# Shaping a nanobody interface against a UPF0102 protein

The target is CAGGBEG34_180034, a UPF0102 family protein from Burkholderiaceae. Its binding site comprises one face of a helix, the loop that follows, and a strand, with the C-terminal loop nearby.

Target sequence: MMICNTHVKGASFETRALHYLQARALKCVARNVRFRCGEIDLVMRDASSVLVFVEVRARAGSHYGGALASIDQAKRARIQRAAHAYLSGWRGPLPACRFDTVTFDGAQVVWLRNAFSADTV

Starting nanobody (VHH): QLQLVESGGGLVQAGGSMRLSCAASGFTSYDIVGWHRQAPGKQRELVAKIRLGLTSYDDSVKGRFTISRDNTKNTVYLQMNSLKVEDTAVYYCAALRIPGGDGNVYWGQGTQVTVSS

Computed backbone of the complex, before any changes:
Amino acid sequence: MMICNTHVKGASFETRALHYLQARALKCVARNVRFRCGEIDLVMRDASSVLVFVEVRARAGSHYGGALASIDQAKRARIQRAAHAYLSGWRGPLPACRFDTVTFDGAQVVWLRNAFSADTV
Amino acid sequence: QLQLVESGGGLVQAGGSMRLSCAASGFTSYDIVGWHRQAPGKQRELVAKIRLGLTSYDDSVKGRFTISRDNTKNTVYLQMNSLKVEDTAVYYCAALRIPGGDGNVYWGQGTQVTVSS
Repeated sequence: MMICNTHVKGASFETRALHYLQARALKCVARNVRFRCGEIDLVMRDASSVLVFVEVRARAGSHYGGALASIDQAKRARIQRAAHAYLSGWRGPLPACRFDTVTFDGAQVVWLRNAFSADTV
Repeated sequence: QLQLVESGGGLVQAGGSMRLSCAASGFTSYDIVGWHRQAPGKQRELVAKIRLGLTSYDDSVKGRFTISRDNTKNTVYLQMNSLKVEDTAVYYCAALRIPGGDGNVYWGQGTQVTVSS
């Protein structure tokens, strides 16, 4: 588990997503959270103290459905299980939470809030 | 919607014991369930939480309080022993449903616990 560091250098999509979200008033809580059951790219906190679990995606360099395709059910489950494991160690009152994606699509950044709540079947 | 109802609060003398119950319309194995308390003028604090048999406790209650879950009754309990005046508060049951849930925290209405010296 990495402690968040706003000065991480490099061109990684994760670092770009972190800076993008910080510029929009989200506070970094953790990066690259890994458990046996799954992993989370970024854990952020919004202005209302909601925990935001972020999956970072990038297009494969074409307009077919690569990085913009919906996250498959197995991947969603792994992210959700990792969030659950993360919350088992959470100190303080139980927080509300949500799952977001940040997708890099050419020159554009697409931040989709509540990406998984729309897909809870 | 998940509905939670606390019961079992009341007046107890210091050193005594009490068991709180949090009855739910239906818990899943994925629910993180916690007992919280709020004394007048104080912030709400987590007392204990349970998920899949894994428990954790605030340091102020370790060794005195035990959280447990009865899946057949959709109920989570807080057994409180060796009660102190400082334990006086409204106790709230709350649940967070992940995975497959909406990410919201569902709260009960609370039950008053008063510990007299």

Residues are numbered sequentially along each chain, without an antibody numbering scheme. All structures and effects on binding described here are computed predictions, not measurements.

Initially, binder Tyr30, Ile32, Arg51 and Ile98 gather around His84 on the target helix. Binder His36, Leu46, Lys49 and Val105 line the target loop, while Gly103 in CDR3 pairs with the backbone of target Cys97. Each step mutates the current lead, the best design so far.

## Step 1: R51Q

R51Q, in CDR2, is predicted to weaken binding. Binder Arg51 rests against target His84 and hydrogen-bonds to it. The shorter glutamine may not reproduce this, although the variant cannot be placed reliably. The starting design remains the current lead.

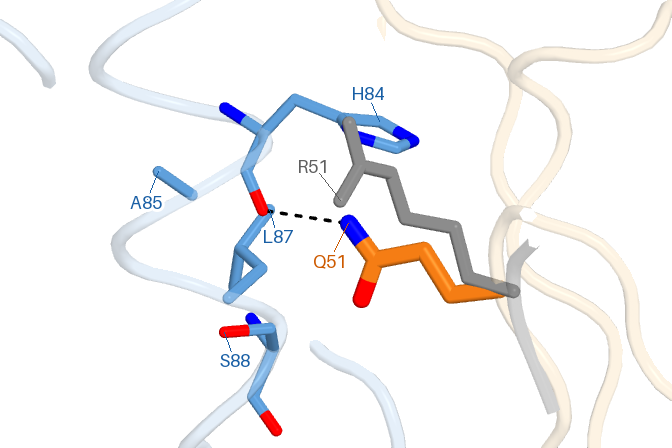
R51Q is shown near target His84 and Ser88, with the old side chain gray, the new one orange and target residues blue. These views use one predicted model apiece and draw its polar contacts as dashes; the text counts only contacts that most of the models share.

## Step 2: A94V

A94V, at the base of CDR3, gives a large predicted loss and is discarded. Binder Ala94 only grazes target Leu94. A branched valine may crowd this spot, but no dependable model of the complex confirms that.

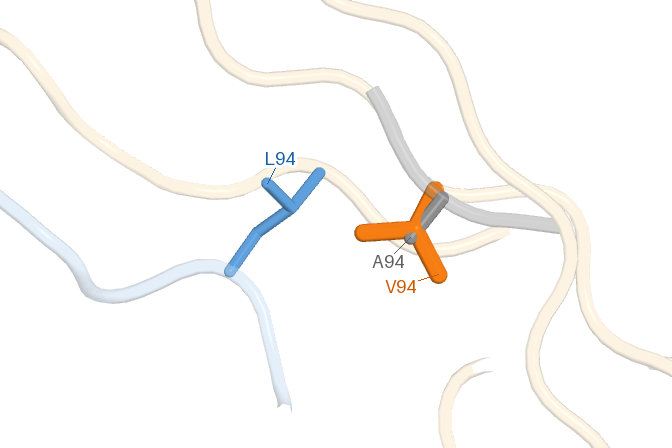
Binder mutation A94V is shown beside target Leu94.

## Step 3: G34L

With G34L in CDR1, predicted affinity decreases sharply, so glycine stays. Binder Gly34 also lies just within reach of target Leu94. The variant's placement is uncertain, but lacking a side chain here plausibly leaves room for the target loop.

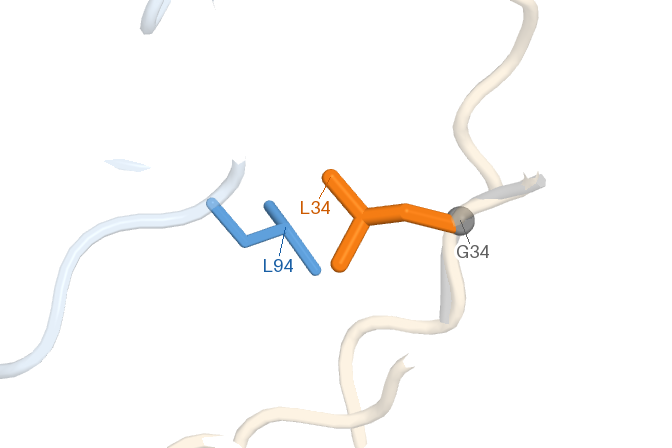
G34L is overlaid on the earlier pose, next to target Leu94.

## Step 4: Y30N and D102S

Y30N in CDR1 and D102S in CDR3 are together computed to be favorable, and both enter the current lead. Binder Asn30 preserves tyrosine's contact and backbone hydrogen bond with target His84. Binder Asp102 only brushes target Cys97, whereas Ser102 lies against target Arg98.

Binder Gly101 also gains a backbone hydrogen bond with target Phe116, while binder Arg51 loses its bond to target His84. A better-seated CDR3 may explain the gain, but neither mutation is tested alone.

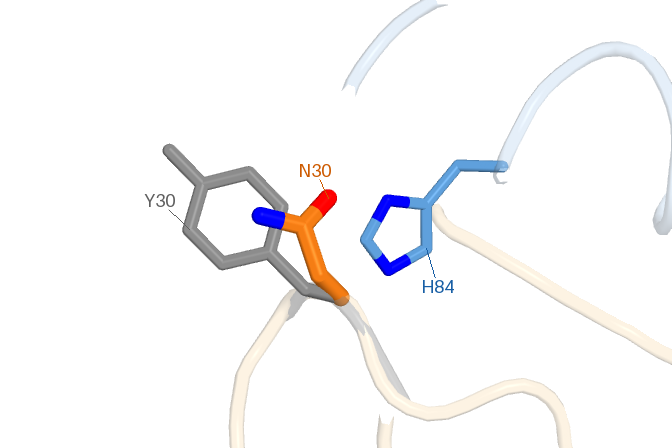
Y30N is shown with target His84.

## Step 5: R51H and L54T

Predicted affinity increases with the CDR2 pair R51H and L54T, and both are carried forward. Binder His51 keeps arginine's contact with target His84 and adds packing and a hydrogen bond with target Ser88. Its compact polar ring seems suited to these neighboring helical turns.

Binder position 54 has no steady target contact before or after, though an indirect contribution is possible. The gain comes despite binder Ile32 leaving target Leu94 and binder Gly101 losing its bond to target Phe116.

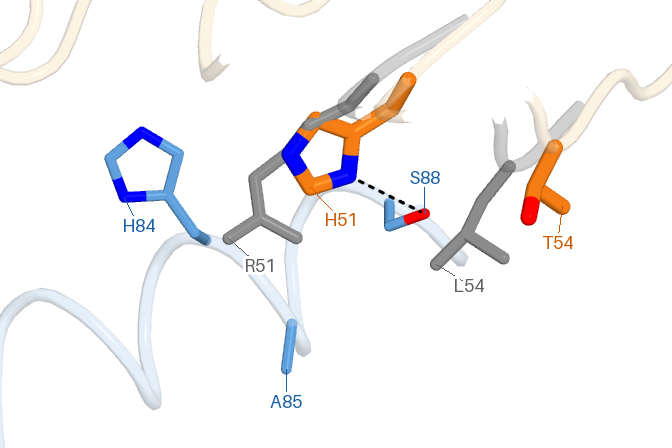
R51H and L54T are shown with target His84, Ala85 and Ser88.

## Step 6: P99S

P99S, in CDR3, is predicted to strengthen binding greatly and joins the current lead. Local contacts do not explain this: binder Pro99 skims target Gln80, and serine has no steady partner. Elsewhere, binder Lys49 gains a hydrogen bond to the backbone of target Leu87. Removing proline's backbone constraint may let the interface settle differently.

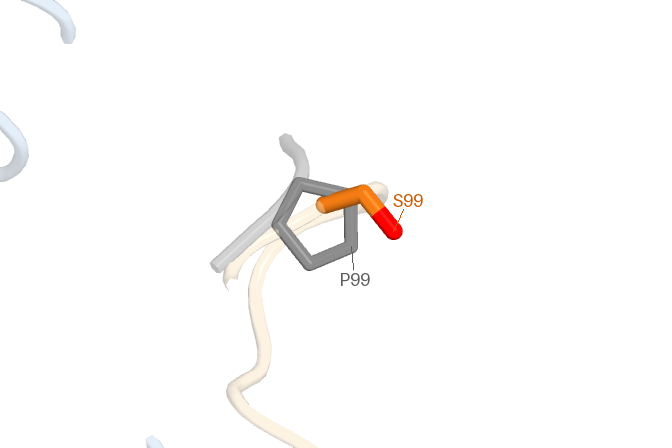
P99S is shown with no target residue close enough to draw.

## Step 7: I98F and G103A

Combining I98F and G103A in CDR3 is computed to be strongly unfavorable, and neither is kept. Binder Phe98 retains target His84 and Phe99 but trades Gln80 and Cys97 for Ala83 and Leu87. Binder Ala103 keeps the backbone bond to target Cys97.

Binder Gly100 and Gly101 gain backbone hydrogen bonds, yet binder Lys49 loses its bond to target Leu87, and binder His51 its packing against target Ser88. New CDR3 contacts may therefore come at the expense of CDR2.

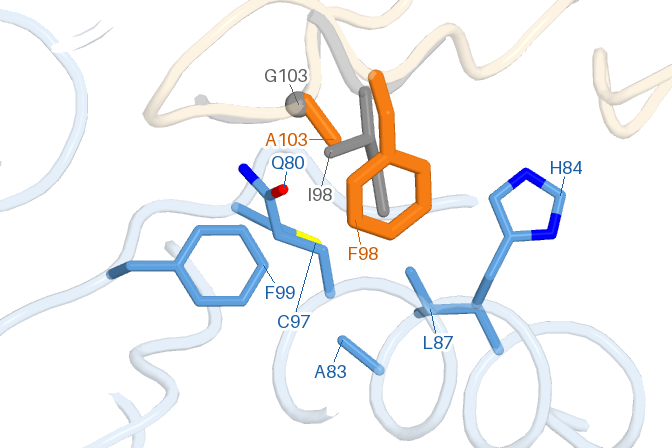
I98F and G103A are shown among target His84, Leu87, Cys97 and Phe99.

## Step 8: H51R and I98F

H51R with I98F leaves predicted affinity about the same, and the current lead stands. Binder Phe98 fits among target His84, Leu87, Cys97 and Phe99, while binder Arg51 gives up target Ser88 and binder Lys49 loses its bond to target Leu87. The effects may be small or may cancel. Phenylalanine's tolerance here casts suspicion on G103A in step 7.

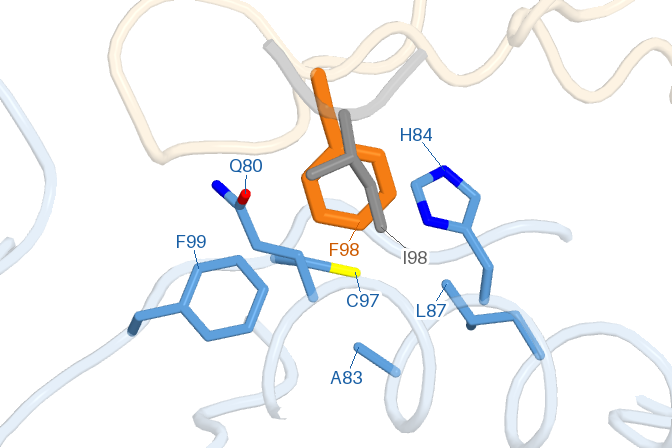
I98F is shown with target His84, Leu87, Cys97 and Phe99.

## Step 9: G103A and V105N

The CDR3 mutations G103A and V105N produce a large predicted loss and are dropped. Binder Ala103 touches target Cys97 but lacks glycine's backbone bond. Binder Val105 spans target Leu94, Pro95 and Ala96, whereas asparagine reaches only Ala96. A polar amide probably suits this nonpolar stretch poorly, although either mutation could dominate.

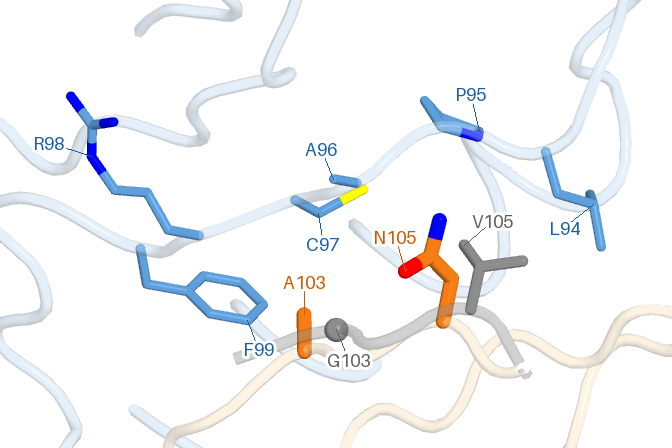
V105N and G103A are shown along target Leu94 through Phe99.

## Step 10: N30Y and L96V

Together, N30Y in CDR1 and L96V in CDR3 are predicted to weaken binding, leaving the current lead unchanged. Binder Tyr30 makes a backbone hydrogen bond to target His84. Binder Leu96 contacts Leu87 on the target helix, while the shorter valine meets target Leu94 and Pro95 instead. Binder Leu46 also loses target Gly92. This redistributed packing may outweigh the added bond.

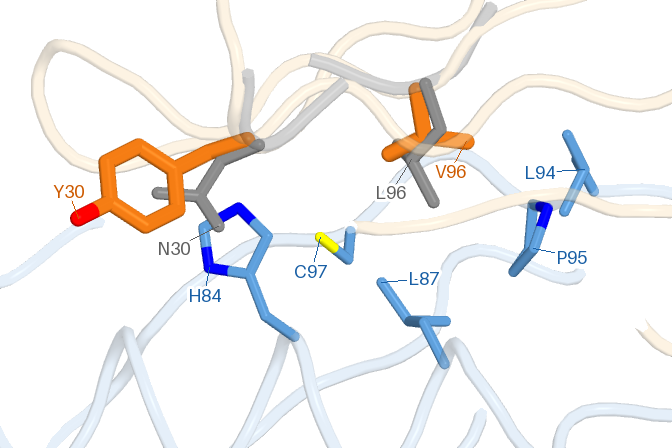
L96V and N30Y are shown with target His84, Leu87, Leu94 and Pro95.

## Step 11: G34R

G34R lowers predicted affinity and is set aside. Binder Arg34 hydrogen-bonds to the backbone of target Trp90 and Gly92 and leans on target Leu94. However, the binder's framework His36 loses its packing against target Pro93 and Leu94 and its bond to the Leu94 backbone. As in step 3, bulk here seems to interfere with the loop's fit, with arginine's new bonds perhaps partly compensating.

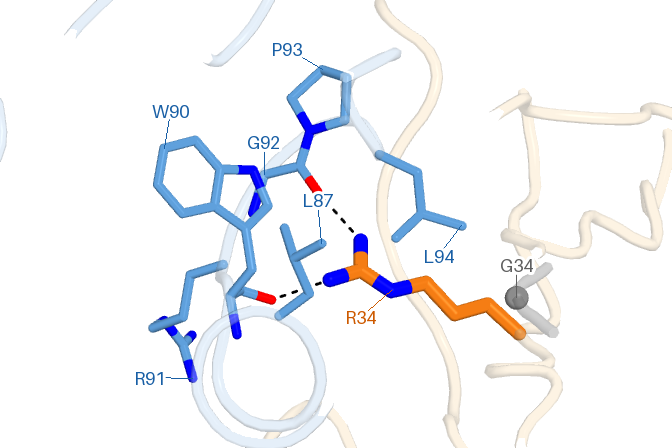
G34R is shown beside target Trp90, Gly92, Pro93 and Leu94.

## Step 12: H51S and I98H

H51S with I98H is computed to be unfavorable and is not retained. Binder Ser51 still hydrogen-bonds to target Ser88 but loses the ring's packing against the helix. Binder His98 makes only glancing contacts, where isoleucine fits against target Gln80, His84, Cys97 and Phe99. Looser packing at either position could explain the result.

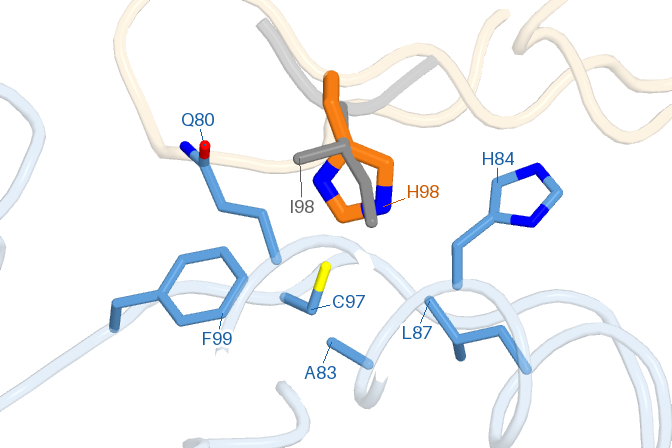
I98H is shown near target Gln80, His84, Cys97 and Phe99.

## Step 13: I32S

I32S, in CDR1, is predicted to weaken binding severely, so isoleucine remains. Binder Ile32 sits against target Leu87, a hydrophobic pairing that a small polar serine is unlikely to replace. The variant yields no reliable binding geometry to check this against.

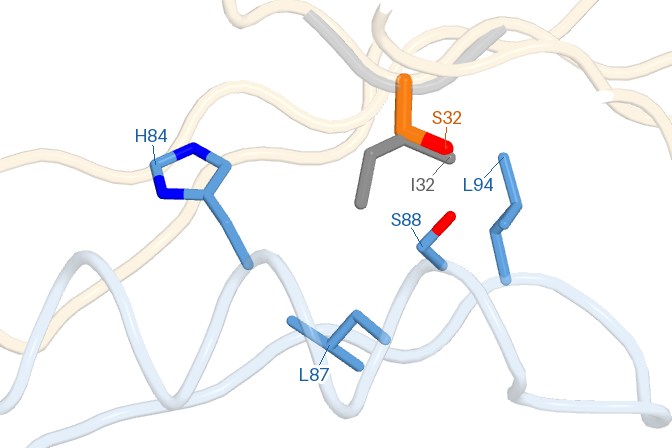
I32S is overlaid on the earlier pose, near target His84, Leu87 and Leu94.

## Step 14: N30T and I98F

N30T with I98F is computed to be roughly neutral, and the current lead is kept. Binder Thr30 has less contact with target His84 than asparagine does, and binder His51 loses its packing against target Ser88. Binder Phe98 gives up target Gln80 but adds Ala83 and Leu87. Again, this largely nonpolar patch appears to accommodate phenylalanine.

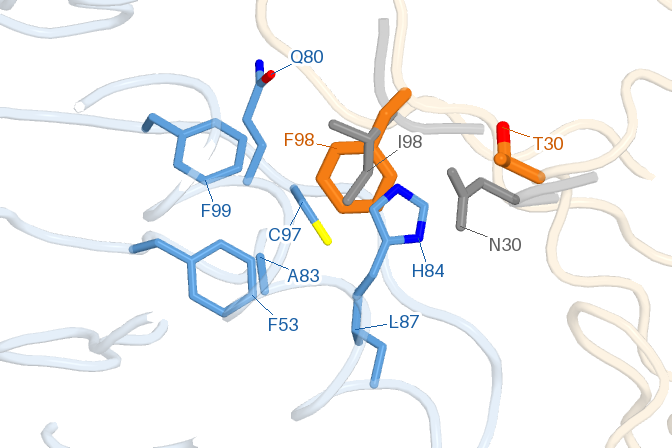
I98F and N30T are shown with target Ala83, His84, Leu87 and Phe99.

## Step 15: L96Y and G101F

With L96Y and G101F in CDR3, predicted affinity decreases steeply, and both are rejected. Binder Leu96 contacts target Leu87, while binder Gly101 passes close to target Gln80, Arg98, Phe99, Phe116 and Ser117. Either aromatic ring might cause crowding, but the modelled complex is too uncertain to tell.

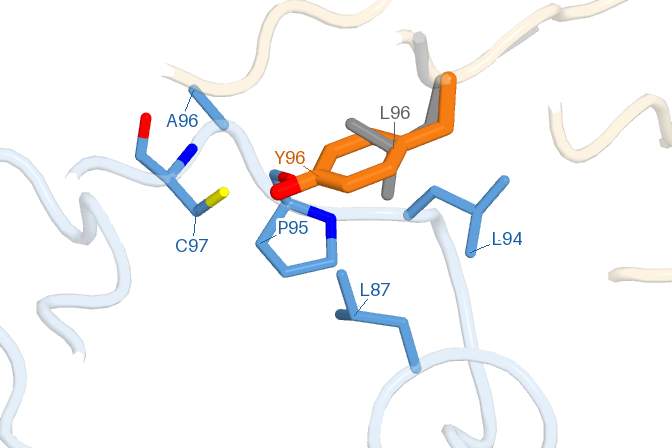
L96Y is shown with target Leu87, Leu94 and Cys97.

## Step 16: K49I and G100Y

K49I in CDR2 and G100Y in CDR3 bring a large predicted loss and are not adopted. Binder Lys49 donates hydrogen bonds to the backbone of target Leu87, Ser88 and Trp90, which isoleucine's side chain cannot do. The nanobody docks differently, with its Ile49 against target Arg81 and His84 and its Tyr100 grazing target Asn114 and Ser117. Losing the lysine anchor is a plausible cause, though tyrosine may contribute.

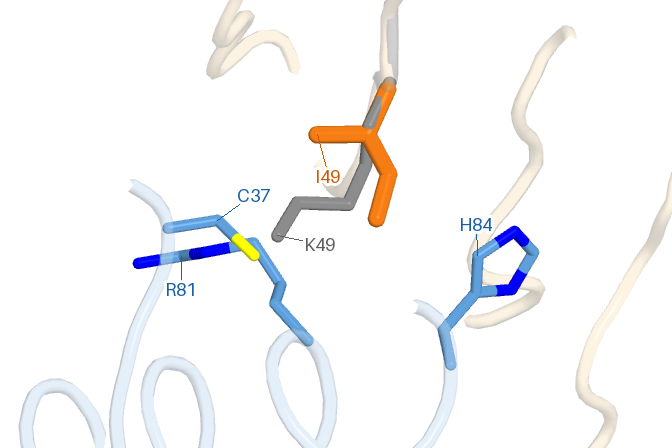
K49I is shown near target Cys37, Arg81 and His84, with the previous binder overlaid on the new pose.

## What this target wants from a binder

The best design is the lead from step 6, carrying Y30N, R51H, L54T, P99S and D102S. Its interface is modelled with confidence, and it shows a large predicted gain over the start.

Final sequence: QLQLVESGGGLVQAGGSMRLSCAASGFTSNDIVGWHRQAPGKQRELVAKIHLGTTSYDDSVKGRFTISRDNTKNTVYLQMNSLKVEDTAVYYCAALRISGGSGNVYWGQGTQVTVSS

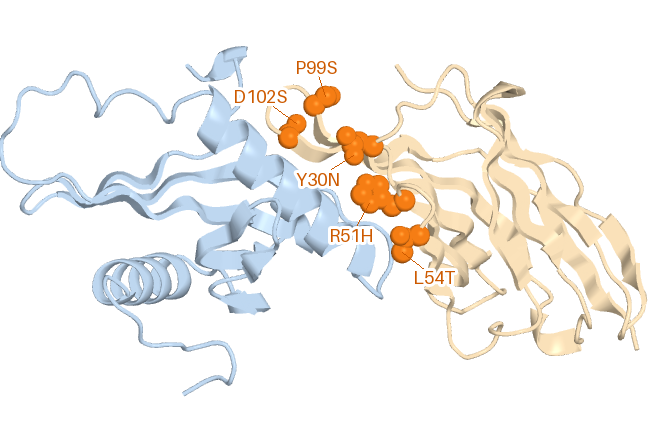
The final complex shows the target in pale blue and the binder in pale orange, with side chains that differ from the start as orange spheres.

Along the target helix, the predictions favor hydrophobic binder residues: Ile32 and Leu96 against target Leu87, and Ile98 bridging helix and strand, with phenylalanine apparently tolerated there. Polar binder residues complete this face, with Asn30 beside target His84, His51 spanning target His84 and Ser88, and Lys49 bonding to backbone carbonyls where the helix ends.

Along the target loop and strand, they favor binder His36, Leu46 and a nonpolar Val105, with Gly103 pairing to the backbone of target Cys97. Serine is preferred to proline at binder position 99, despite making no steady contact.

The predictions disfavor added bulk at binder positions 34 and 94, both near target Leu94, and serine at position 32. Less certainly, because the evidence comes from paired mutations, they also argue against replacing binder Lys49, Leu96, Gly103 or Val105. New hydrogen bonds should always be weighed against the contacts they displace.